Substitutions in a nanobody directed at UBC9

The site on the SUMO-conjugating enzyme UBC9 posed a problem of mixed chemistry. Charged side chains lay close to hydrophobic ones across a helix, a loop and the face of a sheet, so a binder had to cover nonpolar surface without stranding nearby charges away from water.

Target sequence: MSGIALSRLAQERKAWRKDHPFGFVAVPTKNPDGTMNLMNWECAIPGKKGTPWEGGLFKLRMLFKDDYPSSPPKCKFEPPLFHPNVYPSGTVCLSILEEDKDWRPAITIKQILLGIQELLNEPNIQDPAQAEAYTIYCQNRVEYEKRVRAQAKKFAPS

Starting nanobody sequence: QVQLQESGGGLVQPGGSLRLSCAASGFTSNYLMSSWVRQAPGEGREWVSYIYFDDGNTYYADSVKGRFTIARDNVKNTLYLLMDSLKSDDTAVYYCARLVSSDPTGSFFAAEIVWGQGTQVTVSS

Backbone model:
Amino acid sequence: MSGIALSRLAQERKAWRKDHPFGFVAVPTKNPDGTMNLMNWECAIPGKKGTPWEGGLFKLRMLFKDDYPSSPPKCKFEPPLFHPNVYPSGTVCLSILEEDKDWRPAITIKQILLGIQELLNEPNIQDPAQAEAYTIYCQNRVEYEKRVRAQAKKFAPS
Amino acid sequence: QVQLQESGGGLVQPGGSLRLSCAASGFTSNYLMSSWVRQAPGEGREWVSYIYFDDGNTYYADSVKGRFTIARDNVKNTLYLLMDSLKSDDTAVYYCARLVSSDPTGSFFAAEIVWGQGTQVTVSS
């Protein structure tokens, strides 16, 4: 258990609670004994207004390692999403989440969640993570957007 | 199941004041935050203000800072929004909302947003 990781994550929680974007949620989970688990966060990302994702609320888990912020968190949609840059496991493929690419220790949880929201409507065709969504995105944008709107409706909050 | 009911809206002149109330009734489980959200005609919903249950940490939208104050009375189970120096741009339906969890362990993935019915605030001369 890293004191640096826990200290940084406590700061991130305080900053998030003081000012977080509308519709987003980011909450540390609890351990079995009821104490806060700063290494595992349950998050929610709303679909951006004016896109086919609008209306959906997409649940995502952030998992931090003991060497955070040197390493990025693993971000997983639970359940997995239909999206070209989301692996079948739900794991998000994004360069700022890769230690050997664009991850920087200064990147905040807010920046990660906003970045994932932008990724939803701006897929990166250079880094396909699932065949179905990638193929449809490349071949038939009308069908792709139809699938996205249906998904957003499926994941609309009640 | 918690139920939320807003009151205190109405017609007011620019520069005037209003106090909105949000009474919570029914079973109240763990909740993360209480909030005021507004929706102007033809617009999306936006935060006005929120307050976290555990530490009282608050947020105000830039457009209302210094004019609006969120307050709560945990004994009466009531959330307030004190609105001063009202402008025509504040005209909207104001909703009270809570992020609650039905899971005794507090898991967010079992959480839901509970909304009130809304109260109309109209600022015009």

All structures and binding outcomes here were predicted by a model, and none was measured. Residues were numbered sequentially along each chain, not by an antibody scheme. Each mutant was compared with the parent sequence, meaning the best design up to that point.

The first mutant carried Y50S in CDR2, the second binding loop. Binder Tyr50 had rested against target His20 and hydrogen-bonded to the backbone of target Arg17 and His20. The predicted effect was strongly negative. The complex could not be placed with confidence, and serine was probably too short to reach the same partners.

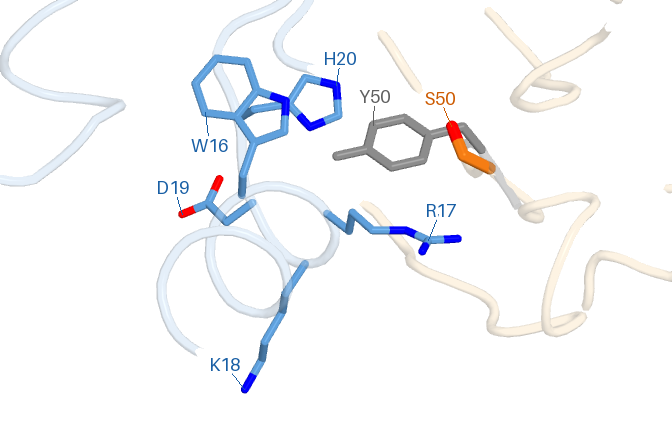
Y50S near target Arg17 and His20, with the old side chain in gray, the new one in orange and target residues in blue. These views use one predicted model apiece and draw its polar contacts as dashes; the text counts only contacts that most of the models share.

Y50N replaced the same tyrosine with a small amide. It was predicted to be deleterious. Asn50 only grazed target His20, and a new contact between binder Tyr59 and target Lys18 apparently did not make up for the lost hydrogen bonds and packing.

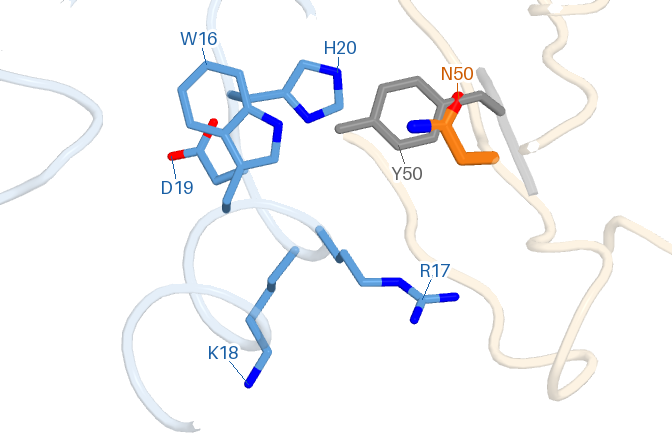
Y50N with target residues Trp16 to His20.

Y50E put a longer, acidic side chain where the tyrosine had met target Arg17 and His20. This was expected to hurt. Glu50 made only marginal contact with those two residues and formed no salt bridge, so its charge may have gone uncompensated. Binder Tyr59 again settled against target Lys18.

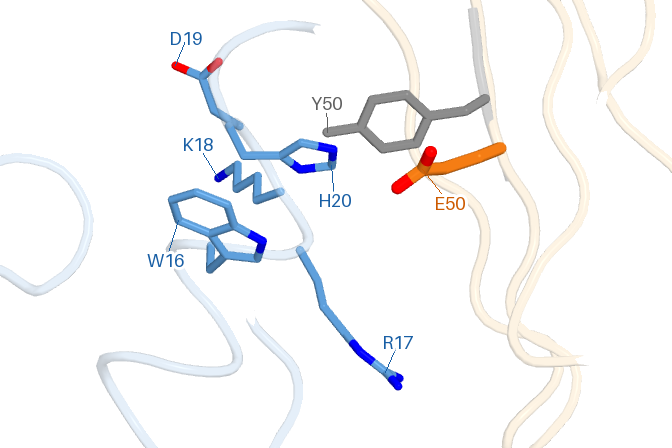
Y50E beside target Arg17, Asp19 and His20.

Y50H offered target His20 a smaller aromatic ring in place of the tyrosine. The predicted effect was negative, and no reliable binding geometry emerged. Aromatic character alone seemed insufficient, perhaps because histidine could not place a polar group as far out.

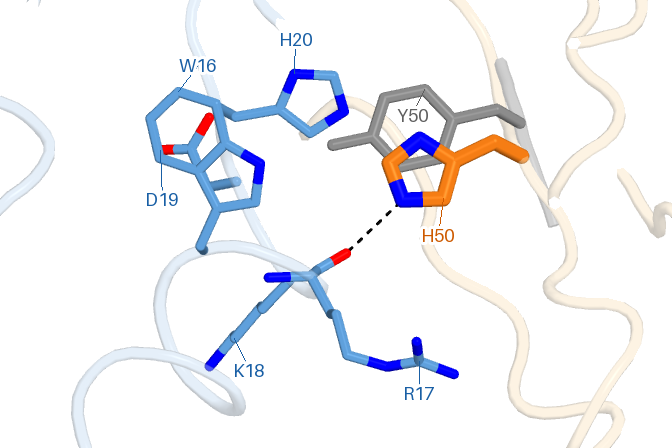
Y50H alongside target residues Trp16 to His20.

The next mutant combined Y52Q and D54W in CDR2. Binder Tyr52 had lain against target Arg17 and hydrogen-bonded to target His20, while binder Asp54 had formed salt bridges with target Arg13 and Arg17. The pair was predicted to be strongly deleterious. The model settled on no dependable arrangement. Losing both a ring and a complementary charge beside the basic helix was a plausible cause, but their shares could not be separated.

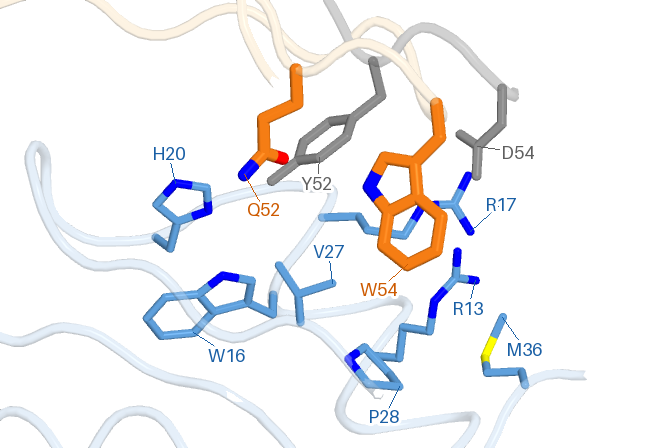
Y52Q and D54W with target Arg13, Trp16, Arg17 and His20.

F109L altered CDR3, the third binding loop. Binder Phe109 had nestled among target Glu42, Lys59, Leu60, Arg61 and Glu78, with its backbone hydrogen-bonded to Lys59. The substitution was predicted to be neutral and was not kept. Leu109 covered only Glu42 and Lys59 of that patch, but its backbone bonded to both, which may have offset the smaller footprint in this parent sequence.

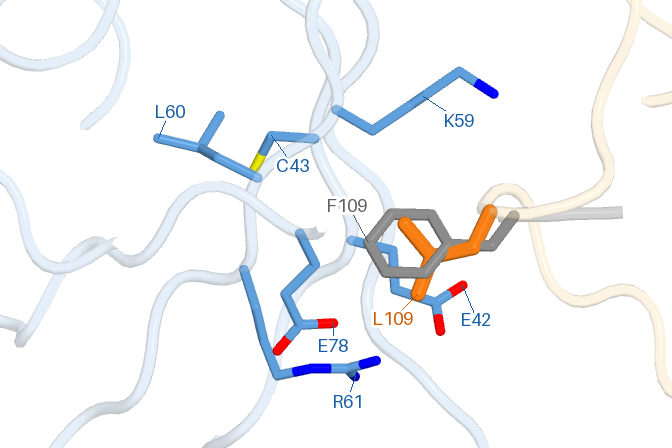
F109L among target Glu42, Lys59, Leu60, Arg61 and Glu78.

L32D placed an acid in CDR1, where binder Leu32 had just brushed target Arg17 and Val27. It was expected to make little difference, and leucine stayed. Asp32 had no persistent contact with the target, suggesting that this position contributed little at that stage.

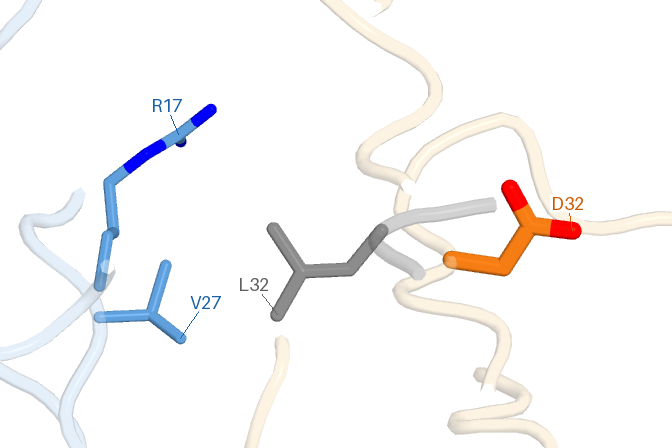
L32D near target Arg17 and Val27.

Y50D exchanged binder Tyr50, with its bonds to the backbone of target Arg17 and His20, for a short acid. The predicted effect was large and negative, and the binding mode became uncertain. Aspartate probably combined the short reach of asparagine with the unpaired charge of glutamate.

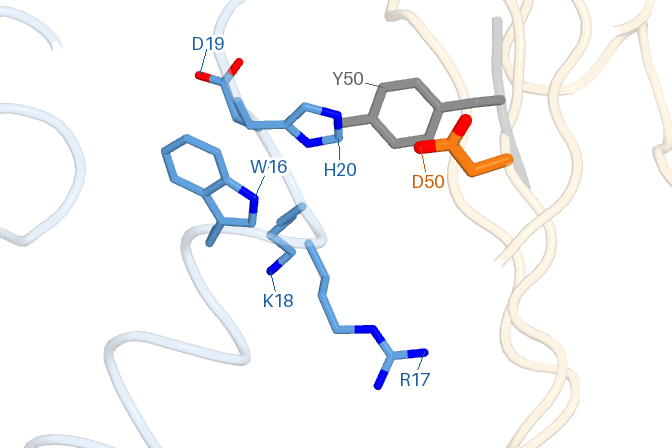
Y50D next to target Arg17, Asp19 and His20.

F109E put a carboxylate where the phenylalanine ring had touched both basic target residues, Lys59 and Arg61, and acidic ones, Glu42 and Glu78. It was expected to hurt badly. No trustworthy pose was obtained. The ring had probably been using the hydrocarbon stems of these charged residues, which a glutamate would cover poorly while risking repulsion from the acids.

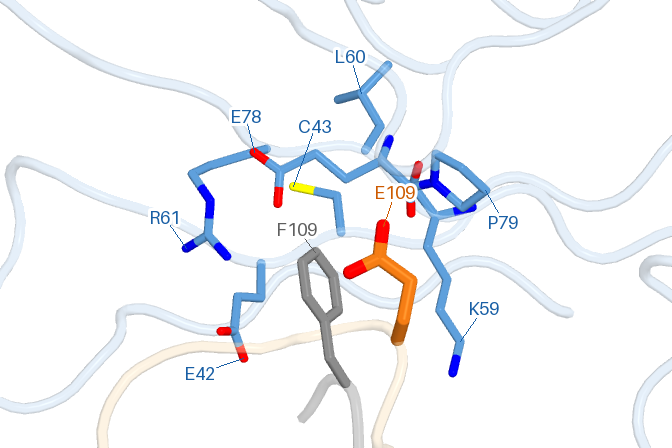
F109E laid onto the parent's pose, with target Glu42, Lys59, Arg61 and Glu78.

L99W enlarged a CDR3 residue that had contacted target Val25. The substitution was predicted to be beneficial, and this mutant became the parent sequence. Trp99 kept the Val25 contact and also reached target Leu57. The broad indole likely buried more of the hydrophobic sheet surface than leucine could.

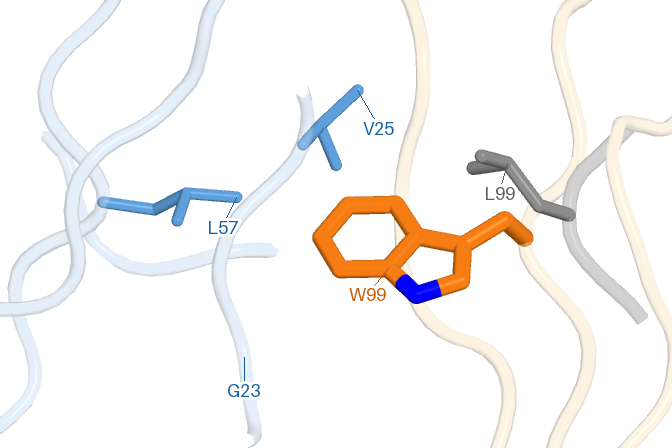
L99W with target Gly23, Val25 and Leu57.

Y59E changed a CDR2 tyrosine that, in the new parent sequence, leaned on target Lys18. Its predicted effect was negative. Glu59 lay against target His20 and did not pair with the lysine. The nearby target Asp19 may have made this a poor place for another negative charge.

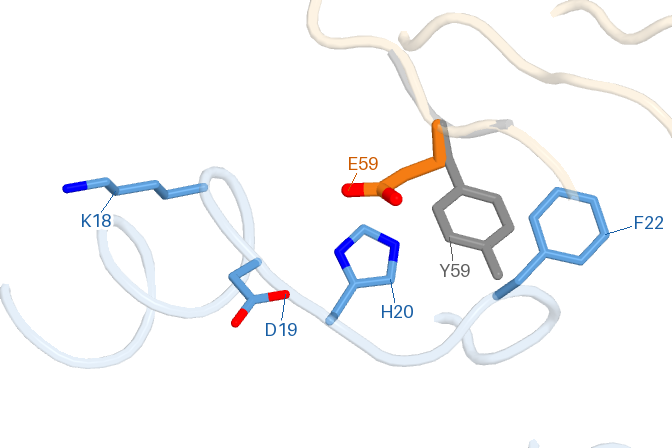
Y59E with the old binder laid onto the new pose, showing target Lys18, Asp19, His20 and Phe22.

Y59R replaced the same tyrosine with a long, basic side chain. This was expected to help, and it joined L99W in the parent sequence. Arg59 formed a salt bridge with target Asp19, hydrogen-bonded to the backbone of target His20 and lay across target His20 and Phe22. Hydrogen bonds also appeared from binder Tyr52 to target His20 and from binder Trp115 to the backbone of target Ser158. The opposite results for glutamate and arginine pointed to charge complementarity as a likely reason.

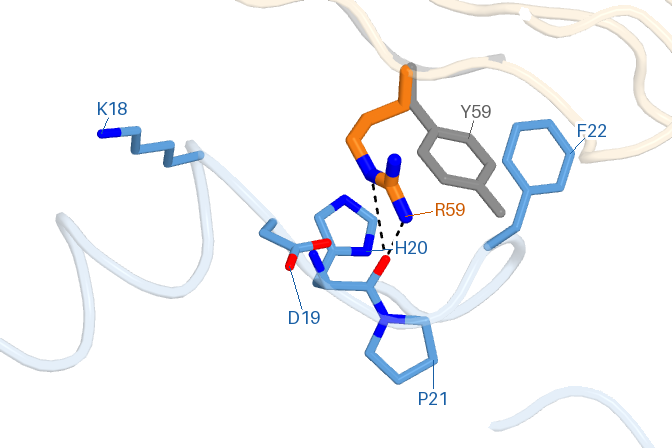
Y59R with the old binder laid onto the new pose, showing target residues Lys18 to Phe22.

F109Q swapped the ring spanning target Glu42, Lys59, Leu60, Arg61 and Glu78 for an uncharged amide. It was predicted to be highly deleterious. Gln109 kept a backbone bond to target Lys59 and bonded to the backbone of target Leu60, but packed only against Glu42. Elsewhere, binder Arg59 traded packing with target Phe22 for packing with Asp19. Since amide and acid both fared so poorly, lost nonpolar surface seemed a better explanation than charge alone.

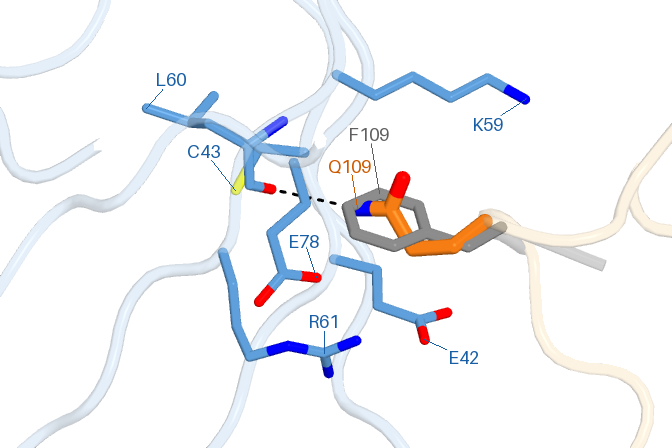
F109Q surrounded by target Glu42, Lys59, Leu60 and Arg61.

S107Y changed a CDR3 serine that had hydrogen-bonded to target Glu42. The predicted effect was sharply negative, and the nanobody had no well-defined position on the target. Tyrosine also carries a hydroxyl, but its ring would probably push that group past the glutamate and crowd the loop.

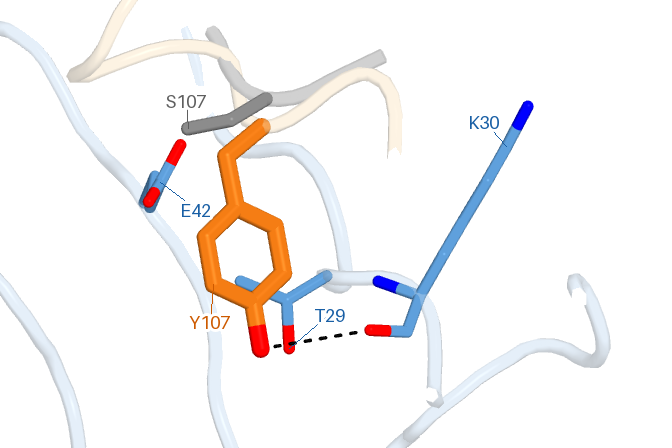
S107Y near target Thr29, Lys30 and Glu42.

Y50Q and A111S were made together. In the current parent sequence, binder Tyr50 had touched target His20 and Phe22 and hydrogen-bonded to His20 and the backbone of target Gly23, while binder Ala111 in CDR3 had no lasting contact. The predicted effect was positive, and both substitutions were carried forward. Gln50 kept a hydrogen bond to target His20, binder Arg59 gained one to the same residue, and Ser111 lightly touched target Lys59. Binder Ala61 lost its contact with target Phe22, as did binder Trp115 with target Ser158.

This mixture of gains and losses did not clearly explain the result, and neither substitution could be credited alone. Glutamine may have been tolerated because it was uncharged and longer than serine or asparagine. The earlier substitutions at position 50, however, had been made without Arg59 and Trp99, so the comparison was indirect.

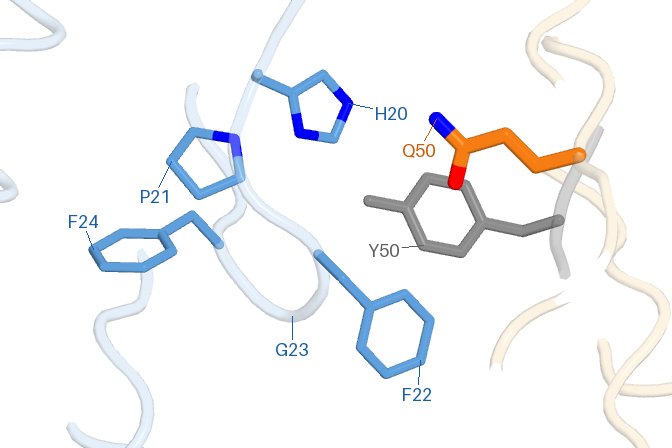
Y50Q with target His20, Phe22 and Gly23.

F108Y and E112S were paired in CDR3. Binder Phe108 had covered target Val25, Val27, Glu42 and Ala44, with a backbone bond to Glu42, while binder Glu112 had scarcely reached target Ser158. Together they were expected to hurt substantially. Tyr108 kept most of these contacts but lost Val27, Ser112 found no steady partner, and binder Trp99 came away from target Leu57. An added hydroxyl may have fitted badly on this hydrophobic patch, though removing the acid could also have contributed.

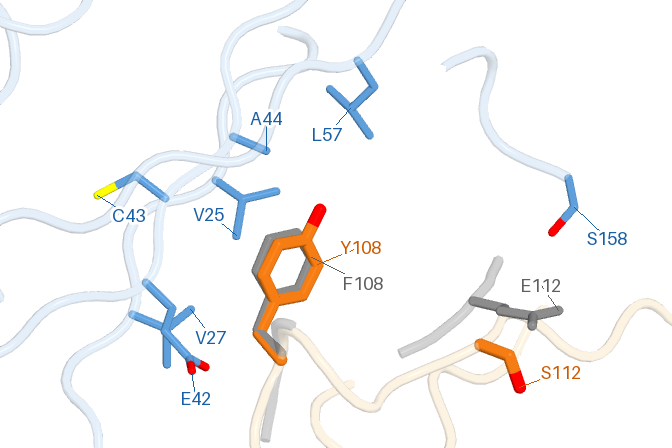
F108Y and E112S with target Val25, Val27, Glu42, Ala44, Leu57 and Ser158.

Y52I put a branched aliphatic residue where tyrosine had rested on target Arg17 and hydrogen-bonded to target His20. It was predicted to be strongly deleterious. Ile52 still touched Arg17, but the hydrogen bond was gone, and binder Leu32 lost contact with target Val27. The position appeared to need the ring and its hydroxyl together.

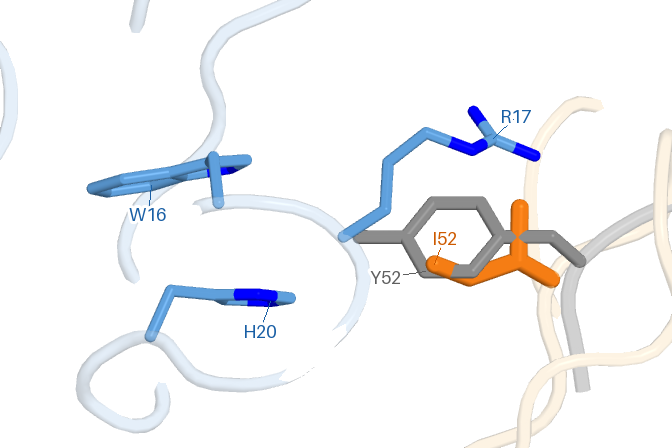
Y52I beside target Trp16, Arg17 and His20.

F109L was tried again in the updated parent sequence, where Phe109 still spanned target Glu42, Lys59, Leu60, Arg61 and Glu78. This time the predicted effect was negative. Leu109 kept its backbone bonds to target Glu42 and Lys59 but no longer reached Leu60 or Arg61. New contacts from binder Leu32 and Trp99 to target Val25, and from binder Phe108 to target Cys43, did not compensate. Phe109 already made the backbone bond to Glu42 here, so leucine may have had less to offer in exchange for its smaller surface.

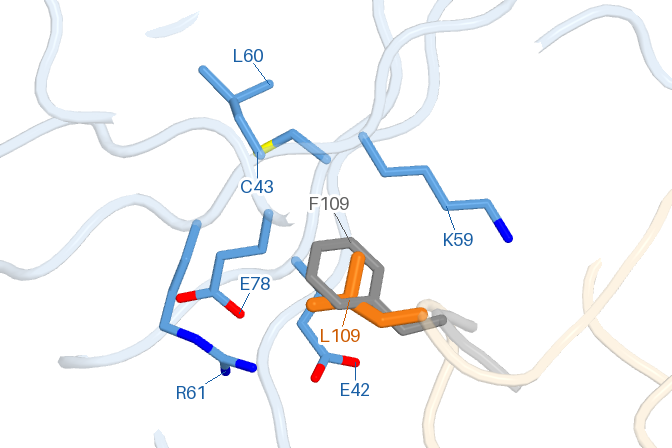
F109L with target Glu42, Cys43, Lys59, Leu60, Arg61 and Glu78.

The best design overall carried Y50Q, Y59R, L99W and A111S, and was predicted to be far better than the starting nanobody.

Its sequence was: QVQLQESGGGLVQPGGSLRLSCAASGFTSNYLMSSWVRQAPGEGREWVSQIYFDDGNTRYADSVKGRFTIARDNVKNTLYLLMDSLKSDDTAVYYCARWVSSDPTGSFFASEIVWGQGTQVTVSS

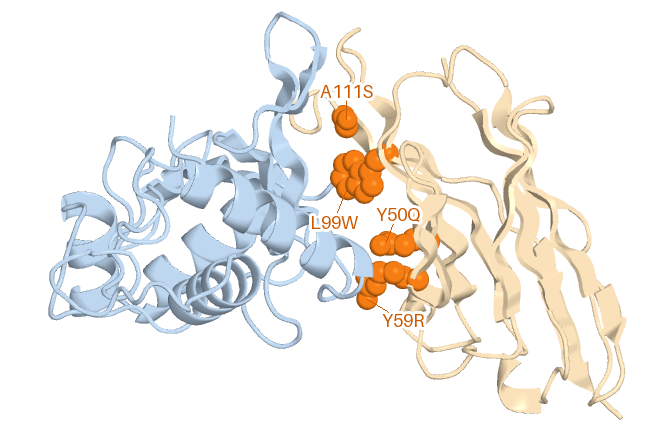
The whole final complex, with the target in pale blue, the binder in pale orange and side chains that differ from the start as orange spheres.

The predictions favored a binder that met two neighboring surfaces with different chemistry, as in the confidently modelled final interface. Against the target's helix and loop, CDR2 supplied matched charges and hydrogen bonds. Binder Asp54 paired with target Arg13 and Arg17, binder Asp55 also paired with Arg17, and binder Tyr52 linked target Arg17 to His20. Position 59 did best with arginine, near target Asp19 and bonded to His20. Position 50 suited a long, uncharged hydrogen-bonding side chain, either tyrosine or, alongside Arg59 and Ser111, glutamine.

Against the target's sheet, the predictions favored large, hydrophobic aromatic residues in CDR3. Binder Trp99 reached target Leu57, binder Phe108 covered target Val25, Val27 and Ala44, and binder Phe109 lay among the charged side chains around target Leu60. A small Ser107 and the CDR3 backbone provided hydrogen bonds to target Glu42. The changes to avoid in the binder were short, acidic or histidine side chains at 50, an acid at 59, loss of the tyrosine at 52, bulk at 107, and polar or smaller residues at 109. Replacing Asp54 or Phe108 also looked risky, although each was tested only alongside another substitution.